Reading a Minibinder Against Shikimate Kinase, Edit by Edit

The target is shikimate kinase from Salinicoccus, an enzyme that uses ATP to phosphorylate shikimate on the route to aromatic amino acids. The sequence used here may be one domain of it. The binder is a minibinder of 63 residues.

Target sequence: MILVGFMGSGKSTVAKALGERLGLDVMELDAEIYALSGKTIPEIFAEEGEEGFRNYEYRVLSSACENDGIISTGGGIITHDDSYEMIRKTDRKVIFLNATFDSLYERISDDNSRPLASQPREHVKALYDSRIERYRNAADHEVDTACGLEDTVEAILNLTR
Starting design: SGGFTKEYREAVIDLVEMMKIFGIDSERFRRAYKEILEKAKSPEEFMEELEKAFDEMYEEAQQ

Backbone model:
Amino acid sequence: MILVGFMGSGKSTVAKALGERLGLDVMELDAEIYALSGKTIPEIFAEEGEEGFRNYEYRVLSSACENDGIISTGGGIITHDDSYEMIRKTDRKVIFLNATFDSLYERISDDNSRPLASQPREHVKALYDSRIERYRNAADHEVDTACGLEDTVEAILNLTR
Amino acid sequence: SGGFTKEYREAVIDLVEMMKIFGIDSERFRRAYKEILEKAKSPEEFMEELEKAFDEMYEEAQQ
């Protein structure tokens, strides 16, 4: 199972809850990048740029798809063409965790401790608009997260039965 | 993870993508990024300074 979605959609929280319910390991891809490279994401960008980061992300995605488990992806994974095509073509269930942009932006902007909380709505909207078509094209199922964590998890579990 | 929370790691990547969307010079941003990373004493300070640099470069790109 692969979880995709924009910032504020709850990918890591949902992945953790699913892993507990299903008895499956959770693979946080950005943590796997550290294990593979020996570098933090900021260090990779500083040394190898965005393309270097996307290549690491593709490599850990490929390795993660070889194992049973729940894969929690970064929000931008679908922007890299090779990672996008791998997600589109996989036999694994791909779940798009969706909410309206207004709902996602309210979650981001109302949390002053969250990074990017001070970014203008227009900046966040531009990022969302650049990604939304690819989330939908990659996903086998789209799940509305407005109902909250427990209902979201139950909806996904019903898809696996 | 190197001391960064998942939210901070995702925010870094999202800011880099916003830079591309808005046509900010990647080499200039990457140089600023490196300097901030070397000087910052915490993930919070890193993100605060990085957003500040992004905002400055965004306004220049609008010119």

The starting design is a short loop followed by three helices. Helix 1 does most of the touching. One stretch of it meets the target's Pro115 and Leu116, another meets Phe45, Glu50 and Phe53, and its far end rests on His123, Ala126 and Leu127. Charged residues along the same helix pair with the target's Lys11, Glu28, Asp30, Glu50, Arg54 and Arg131. Helix 2 covers Pro42, Phe45 and Ala46, while helix 3 adds contacts near Leu116, Gln119 and His123.

Everything here, structures and outcomes alike, is computed by models, and no effect has been checked at the bench.

Each candidate is compared with the working design, the best version so far, and replaces it only when the model prefers the candidate.

1. Q: The first candidate makes two edits near the end of helix 1: lysine 20 to proline and isoleucine 21 to lysine. Lys20 forms a salt bridge with the target's Glu50, and Ile21 rests on the target's Ala126 and Leu127. Can the helix absorb both?
A: This candidate is far less likely to bind, by the model, and neither new side chain can be placed reliably. Proline tends to disrupt a helix and lysine brings charge to an oily spot, so either edit could plausibly do the harm. The working design is unchanged.

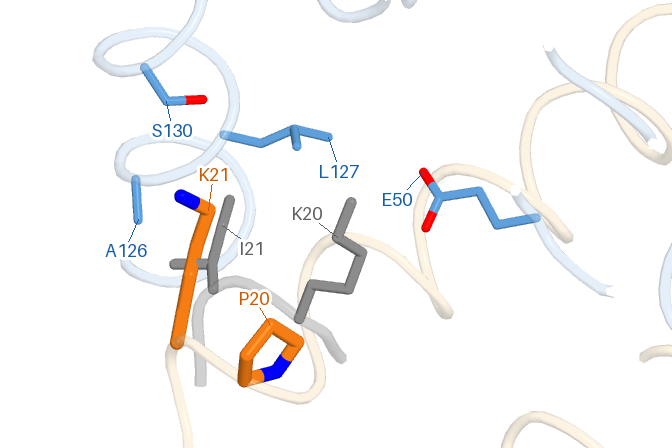
Lysine 20 to proline and isoleucine 21 to lysine, with the old side chains in gray, the new ones in orange and the target's Glu50, Ala126, Leu127 and Ser130 in blue. Dashes in these pictures mark polar contacts in a single prediction; the description keeps to bonds found in a majority of the models.

2. Q: Met18, on helix 1, lies against the target's His123, Val124 and Leu127. What does the single edit methionine 18 to glutamine do?
A: By the model, it is less likely to bind. Gln18 gains a hydrogen bond to the target's Gln119 and still touches His123 and Leu127, but it loses Val124. Elsewhere, the binder's Glu10, Glu51 and Asp55 each lose a hydrogen bond. A polar side chain probably suits this largely oily contact less well. Met18 stays.

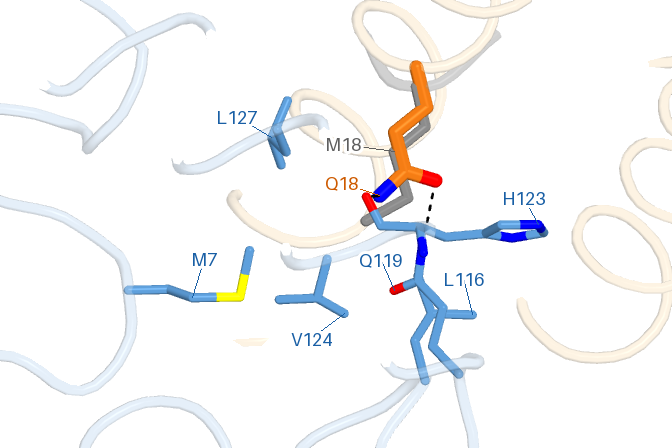
Methionine 18 to glutamine, beside the target's Met7, Leu116, Gln119, His123, Val124 and Leu127.

3. Q: The same position can be made larger and aromatic instead: methionine 18 to phenylalanine. Met18 still touches His123, Val124 and Leu127 of the target. Does more surface help?
A: The model rates this candidate far less likely to bind. Phe18 keeps all the old contacts and adds the target's Leu116 and Gln119, yet the binder's Glu7 and Arg9 lose packing contacts and Glu10 loses its hydrogen bond to the backbone of Gly75. The ring may be too bulky for its surroundings, though the contacts don't settle the matter. Met18 stays again.

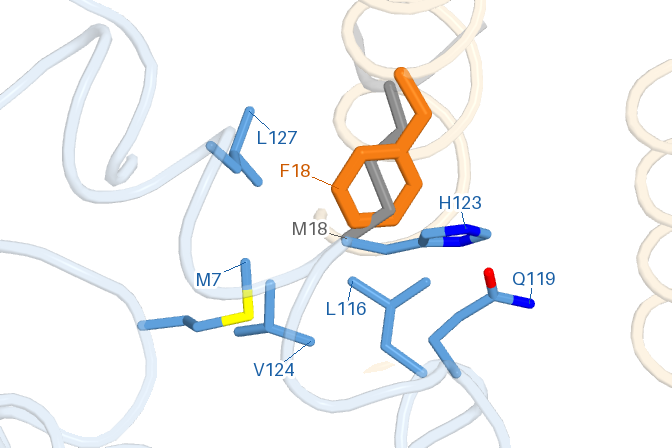
Methionine 18 to phenylalanine, with the target's Met7, Leu116, Gln119, His123, Val124 and Leu127.

4. Q: Glu17 on helix 1 forms salt bridges with the target's Arg54 and Arg131, touches Thr79 and Leu127, and sits close to the like-charged Glu50. Leu37 on helix 2 covers Pro42 and Glu43. What follows from glutamate 17 to isoleucine together with leucine 37 to valine?
A: Binding becomes far less likely, by the model, and neither new side chain has a trustworthy position. Isoleucine can't form salt bridges with the two arginines, which may explain the drop, but the edits came together. Neither is kept.

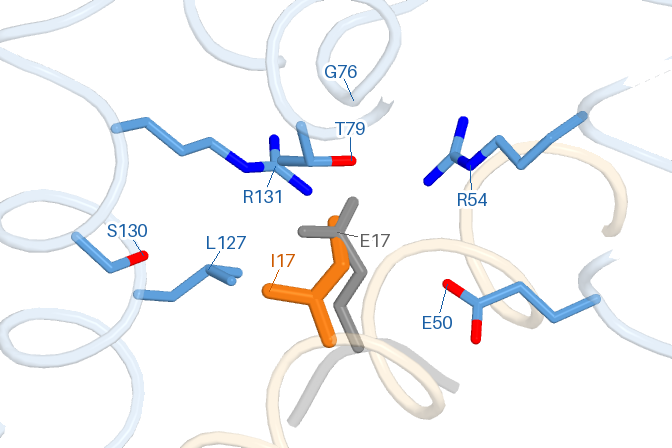
Glutamate 17 to isoleucine, with the target's Glu50, Arg54, Gly76, Thr79, Leu127, Ser130 and Arg131.

5. Q: Here the charge at position 17 is reversed, glutamate 17 to lysine, alongside phenylalanine 54 to leucine on helix 3. Glu17 pairs with the target's Arg54 and Arg131, whereas Phe54 only grazes Gln119 and His123. How does the pair fare?
A: Again the candidate is far less likely to bind, by the model, with no dependable placement for either new residue. A lysine facing two arginines would be expected to repel them, although this pairing can't isolate its share. The working design still has Glu17 and Phe54.

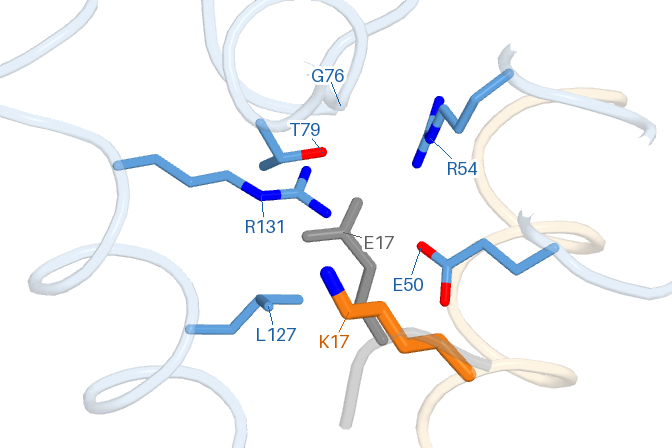
Glutamate 17 to lysine, with the target's Glu50, Arg54, Gly76, Thr79, Leu127 and Arg131.

6. Q: Two distant positions change: serine 1 to arginine in the opening loop and isoleucine 21 to alanine on helix 1. Ser1 has only slight contact with the target's Tyr34 and Thr40, while Ile21 rests on Ala126 and Leu127. Is a smaller residue enough at 21?
A: The candidate is far less likely to bind, by the model, and the new side chains have no reliable pose. Alanine offers much less oily surface than isoleucine, a plausible cause, but the arginine may contribute too. Both edits are dropped.

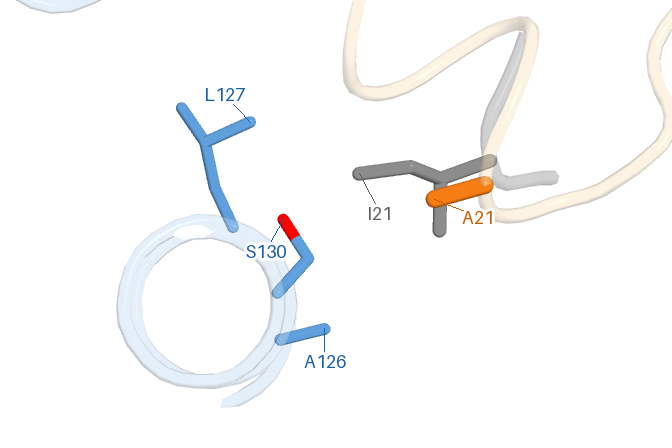
Isoleucine 21 to alanine, beside the target's Ala126, Leu127 and Ser130.

7. Q: Both edits now fall on the part of helix 1 near the target's Pro115 and Leu116. Glu7 touches Pro115 and Leu15 touches Leu116. What do glutamate 7 to aspartate and leucine 15 to phenylalanine do together?
A: They make binding less likely, by the model. Asp7 loses Pro115 and just reaches Ser113, while Phe15 keeps Leu116 and adds Gln119. The binder's Lys6 also loses its salt bridge with the target's Glu28. The shorter acid and the larger ring may both disturb the fit, and the two can't be separated. Glu7 and Leu15 remain.

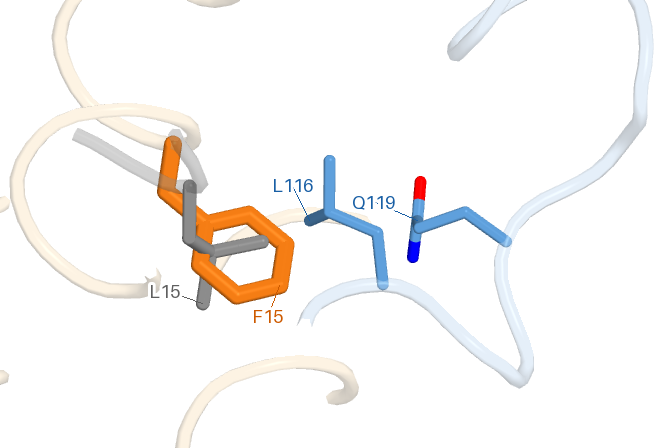
Leucine 15 to phenylalanine, beside the target's Leu116 and Gln119.

8. Q: Position 17 returns, now with its charge kept: glutamate 17 to aspartate, plus phenylalanine 54 to alanine. Glu17 bridges to the target's Arg54 and Arg131 and touches Thr79 and Leu127. Phe54 makes only light contact with Gln119 and His123. Does the shorter acid suffice?
A: The model sees this candidate as about as likely to bind as the working design. Asp17 keeps both salt bridges but loses Thr79 and Leu127, and Ala54 has no lasting contact with the target. Keeping the negative charge near the two arginines probably matters more than side-chain length. With no gain, neither edit is carried forward.

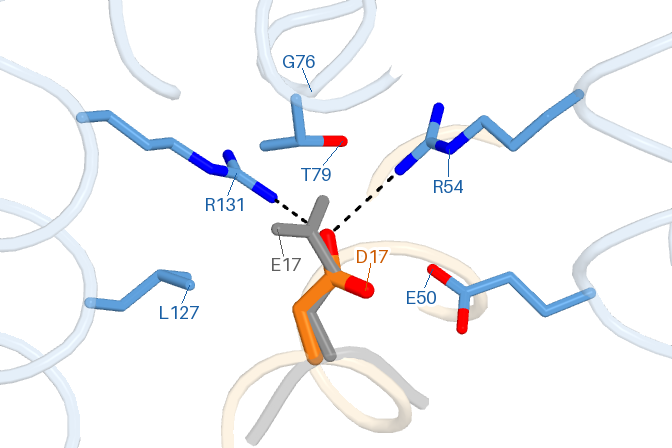
Glutamate 17 to aspartate, with the target's Glu50, Arg54, Gly76, Thr79, Leu127 and Arg131.

9. Q: Ile13 on helix 1 touches the target's Ile41 and Phe53. Tyr33 on helix 2 lies on Pro42, Phe45 and Ala46, and its side chain hydrogen-bonds to the backbone of Pro42. What happens with isoleucine 13 to valine and tyrosine 33 to methionine?
A: By the model, this candidate is far more likely to bind. Val13 now touches Phe45 and Phe53, while Met33 touches only Phe45 and gives up the hydrogen bond. The contacts don't explain so large a gain. One possibility is that flexible, oily methionine suits the greasy surface around Phe45, but the two edits aren't separated. Both join the working design.

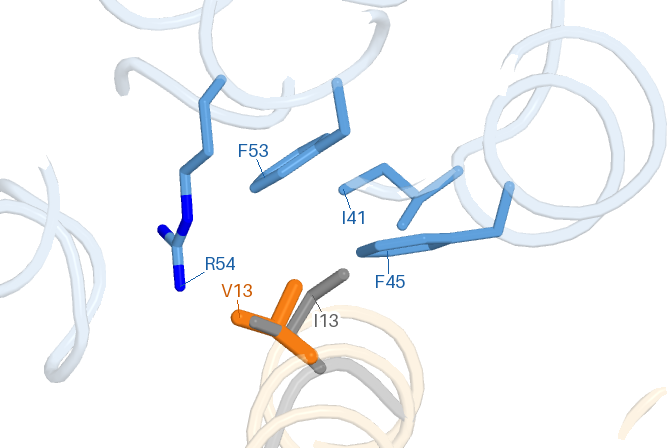
Isoleucine 13 to valine, with the target's Ile41, Phe45, Phe53 and Arg54.

10. Q: Two charged residues on helix 1 are swapped for others of the same sign: arginine 9 to lysine and aspartate 14 to glutamate. Arg9 pairs with the target's Asp30 and touches Ile41. Asp14 pairs with Arg131 and touches Met7 and Leu127. Is like-for-like charge enough?
A: The candidate is less likely to bind, by the model. Lys9 keeps Ile41 but loses Asp30, and Glu14 pairs with the target's Arg114 instead of Arg131. The binder's Glu10 also drops its salt bridge with Lys11 and comes near Asp30, a like charge. This reshuffled charge pairing is a reasonable suspect, with neither edit singled out. Arg9 and Asp14 stay.

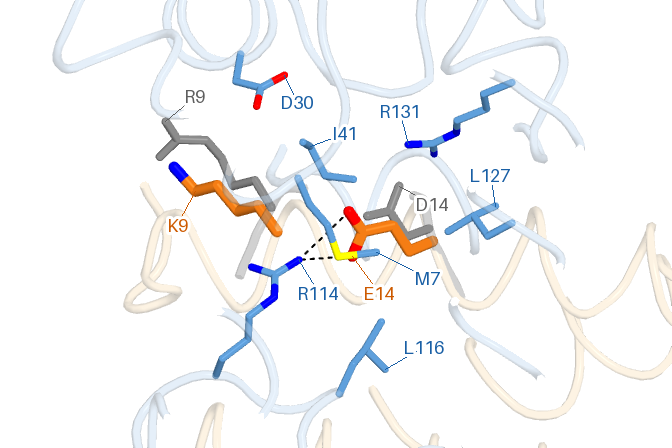
Arginine 9 to lysine and aspartate 14 to glutamate, with the target's Met7, Asp30, Ile41, Arg114, Leu116, Leu127 and Arg131.

11. Q: Asp14 is now edited alone, aspartate 14 to serine. It forms a salt bridge with the target's Arg131 and touches Met7 and Leu127. How much does that charge matter?
A: There is no real change: the model finds the candidate about as likely to bind. Ser14 has only light contact with Met7, Leu116, Leu127 and Arg131, and the salt bridge is gone. That pairing therefore seems to contribute little in the model. Asp14 is retained.

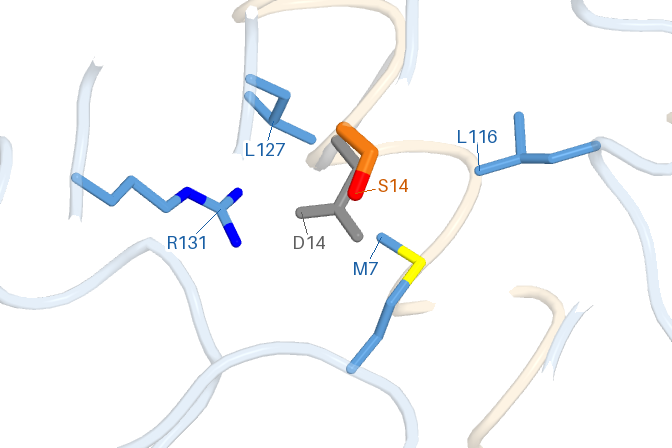
Aspartate 14 to serine, with the target's Met7, Leu116, Leu127 and Arg131.

12. Q: Lys20 on helix 1 packs against the target's Glu50 and pairs with it, while Phe54 on helix 3 only skims Gln119 and His123. What do lysine 20 to arginine and phenylalanine 54 to leucine bring?
A: The pair is less likely to bind, by the model. Arg20 keeps the salt bridge with Glu50, and Leu54 has slight contact with Gln119 alone. The binder's Asp55 loses its hydrogen bond to Gln119. Since the positive charge at position 20 is intact, the loss may come from helix 3, but this candidate can't prove it. Neither edit is kept.

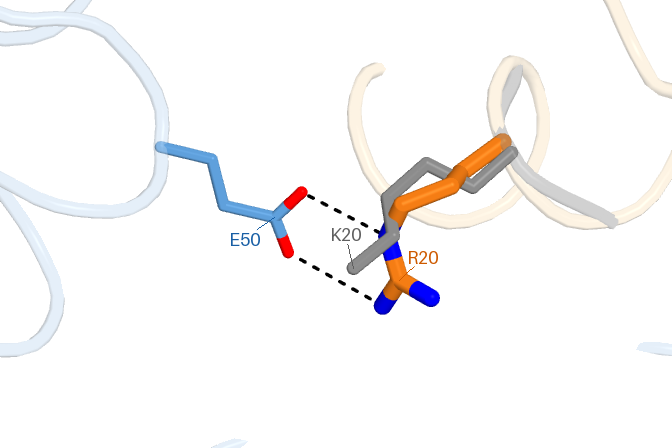
Lysine 20 to arginine, beside the target's Glu50.

13. Q: At the start of the chain, Phe4 touches the target's Pro42, and Lys6 forms salt bridges with Glu28 and Asp30 while touching Ser12. What is the effect of phenylalanine 4 to isoleucine with lysine 6 to tyrosine?
A: By the model, binding is less likely. Ile4 retains only a faint contact with Pro42, and Tyr6 finds no lasting partner. The loss of a positive charge near two acids is a likely part of the cause, though the edit at position 4 may share it. Phe4 and Lys6 stay.

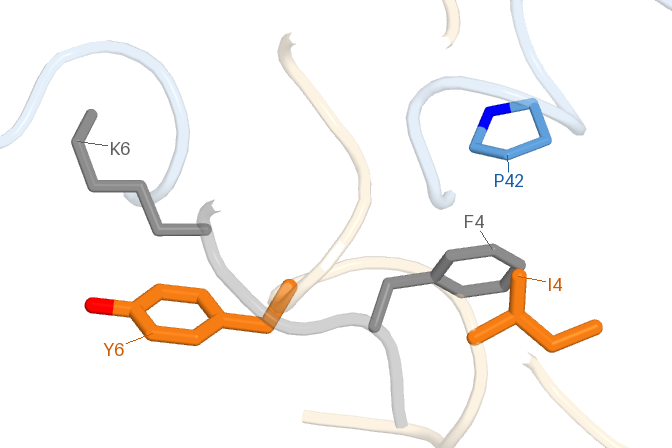
Phenylalanine 4 to isoleucine and lysine 6 to tyrosine, with the old binder laid onto the new pose and the target's Pro42 drawn.

14. Q: Tyr8, near the start of helix 1, touches just one target residue, Pro115. What does the single edit tyrosine 8 to glutamate do?
A: This candidate is more likely to bind, by the model. Glu8 still touches Pro115, and no other contact changes, so the contacts don't explain the gain. As the only edit, however, it earns the credit. Glu8 enters the working design.

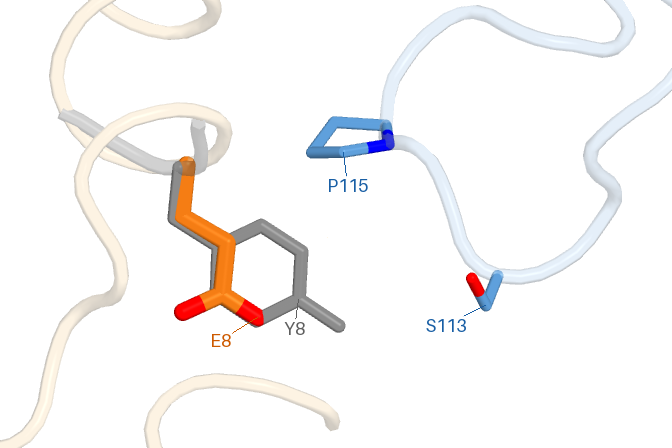
Tyrosine 8 to glutamate, with the target's Ser113 and Pro115.

15. Q: Glutamate 17 to aspartate is tried again, this time with methionine 33 to isoleucine. Glu17 pairs with the target's Arg54 and Arg131 and touches Thr79 and Leu127. Met33 touches Phe45. Does the new pairing change the picture?
A: The model judges it more likely to bind. Asp17 keeps both salt bridges, though it sits close to the like-charged Glu50. Ile33 touches Pro42, Phe45 and Ala46, a broader oily contact that may account for the gain, but the edits came as a pair. Both are carried forward.

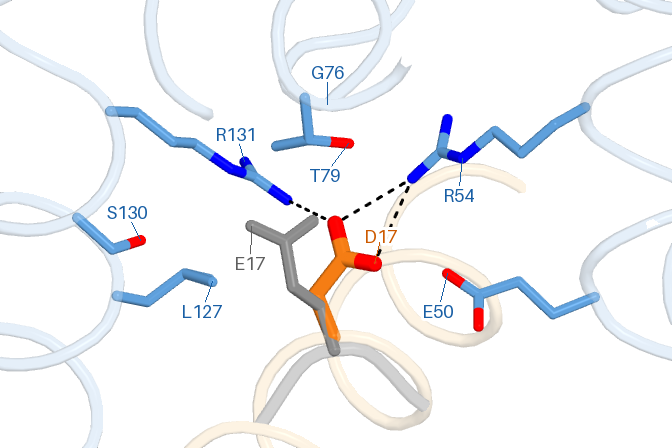
Glutamate 17 to aspartate, with the target's Glu50, Arg54, Gly76, Thr79, Leu127, Ser130 and Arg131.

16. Q: Lys6 pairs with the target's Glu28 and touches Ser12, and Leu37 covers Pro42 and Glu43. What do lysine 6 to arginine and leucine 37 to valine change?
A: Very little: the candidate is about as likely to bind, by the model. Arg6 keeps Ser12 and the Glu28 salt bridge, and its side chain adds a hydrogen bond to the backbone of Thr73, but it also comes near the like-charged Lys11. Val37 keeps Pro42 and loses Glu43. Retaining the positive charge at position 6 probably helps hold things level. The working design keeps Lys6 and Leu37.

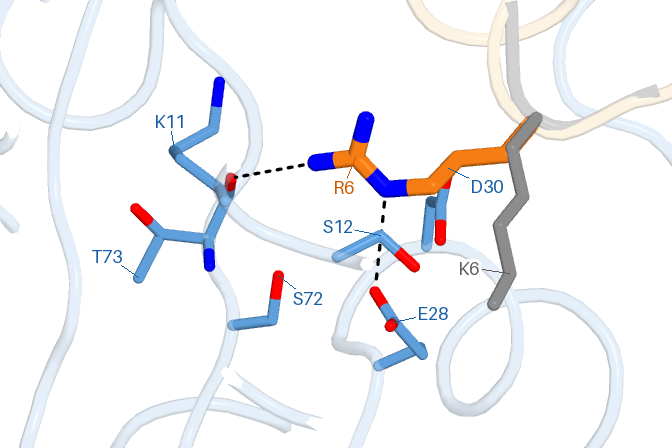
Lysine 6 to arginine, with the target's Lys11, Ser12, Glu28, Asp30, Ser72 and Thr73.

17. Q: Val16 touches the target's Phe45 and Glu50, and Lys20, one turn along helix 1, pairs with Glu50. What do valine 16 to leucine and lysine 20 to arginine do as a pair?
A: The candidate is less likely to bind, by the model. Leu16 and Arg20 keep all the old contacts, and the binder's Val13 and Arg30 even gain some. Arg20 does come near the target's Arg54, a like charge. The contacts give no clear reason for the loss, and neither edit is retained.

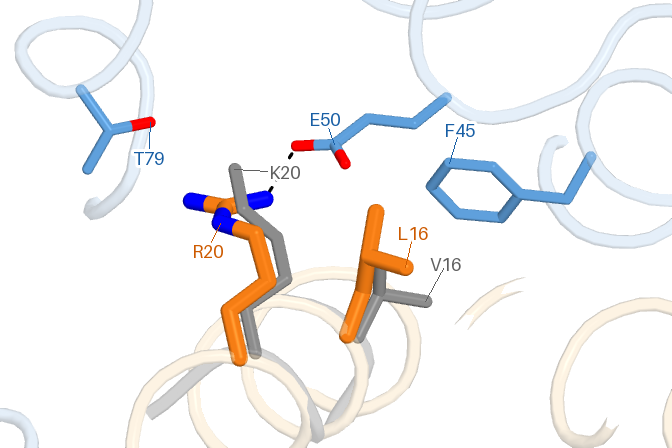
Valine 16 to leucine and lysine 20 to arginine, with the target's Phe45, Glu50 and Thr79.

18. Q: Lysine 20 to arginine now stands alone. Lys20 packs against the target's Glu50 and forms a salt bridge with it. Is arginine an equal partner?
A: It appears so: the candidate is about as likely to bind, by the model, and Arg20 keeps both the packing and the salt bridge. Either positive side chain seems to satisfy Glu50. This also points to leucine 16, alone or combined with Arg20, as the source of the previous candidate's loss. Lys20 stays.

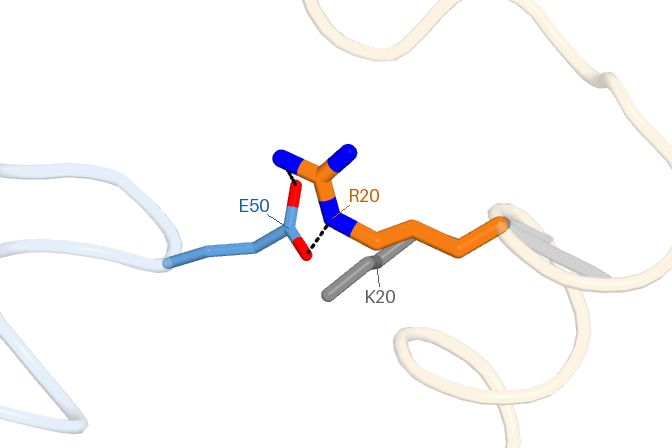
Lysine 20 to arginine, with the target's Glu50.

19. Q: Phe4 touches the target's Thr40 and Pro42, and Val13 touches Phe45 and Phe53. What follows from phenylalanine 4 to tyrosine and valine 13 to isoleucine, the latter restoring the starting residue?
A: The model calls it even, about as likely to bind as the working design. Tyr4 keeps both contacts, and Ile13 keeps its own while adding Ile41. Tyrosine retains the aromatic ring, which may be why position 4 accepts it. Phe4 and Val13 remain.

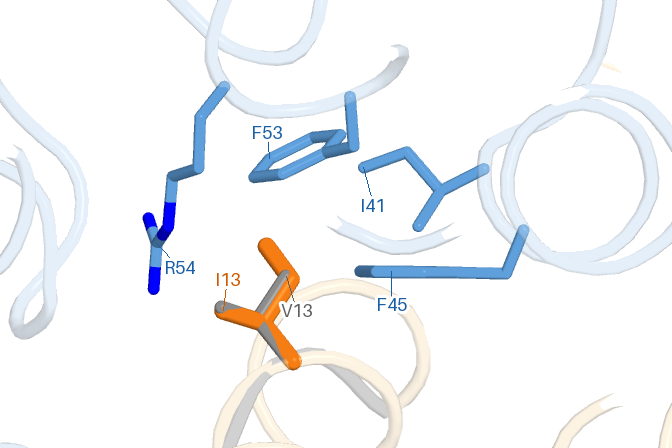
Valine 13 to isoleucine, with the target's Ile41, Phe45, Phe53 and Arg54.

The best design overall is the one reached with aspartate 17 and isoleucine 33. Relative to the start, it carries tyrosine 8 to glutamate, isoleucine 13 to valine, glutamate 17 to aspartate and tyrosine 33 to isoleucine. By the model, it is far more likely to bind than the starting design.

Final design: SGGFTKEEREAVVDLVDMMKIFGIDSERFRRAIKEILEKAKSPEEFMEELEKAFDEMYEEAQQ

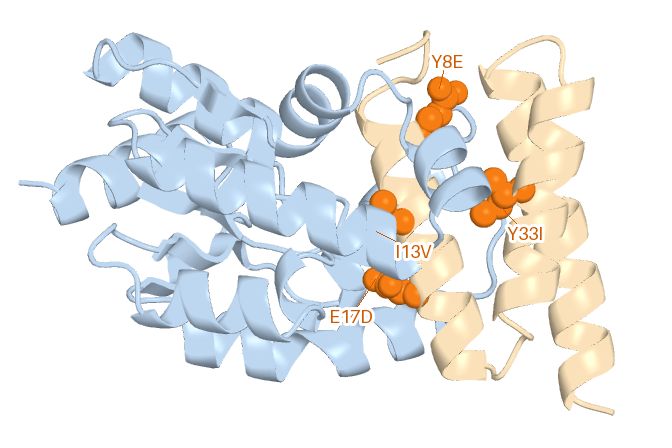
The whole final complex, with the target in pale blue, the binder in pale orange and the side chains that differ from the start as orange spheres.

What does this target want from a binder? The predictions favor a first helix that alternates oily contacts with well-placed charges. Position 17 should be acidic, to face the target's Arg54 and Arg131. Aspartate holds up in both of its pairings, while isoleucine and lysine each appear in candidates that fall far behind. Position 20 should be positive, to meet Glu50, and lysine and arginine look interchangeable there. Position 6 also seems to favor a positive charge near Glu28. The salt bridge from position 14 to Arg131, by contrast, looks dispensable.

Among the oily positions, 18 has the clearest evidence: methionine is preferred to both polar glutamine and bulky phenylalanine. Position 21 probably needs a sizeable oily residue over Ala126 and Leu127, since lysine and alanine both appear in poor candidates, though never alone. Position 33 seems to favor an oily, non-aromatic side chain against Phe45, with isoleucine in the best design. Valine and isoleucine may serve equally well at position 13, valine looks safer than leucine at 16, and an aromatic ring seems to suit position 4.

At position 8, glutamate is favored over tyrosine, for reasons the contacts don't reveal. The main things to avoid are a lost or reversed charge opposite the target's charged residues, polar or oversized side chains at position 18, and the assumption that more contacts must mean better predicted binding.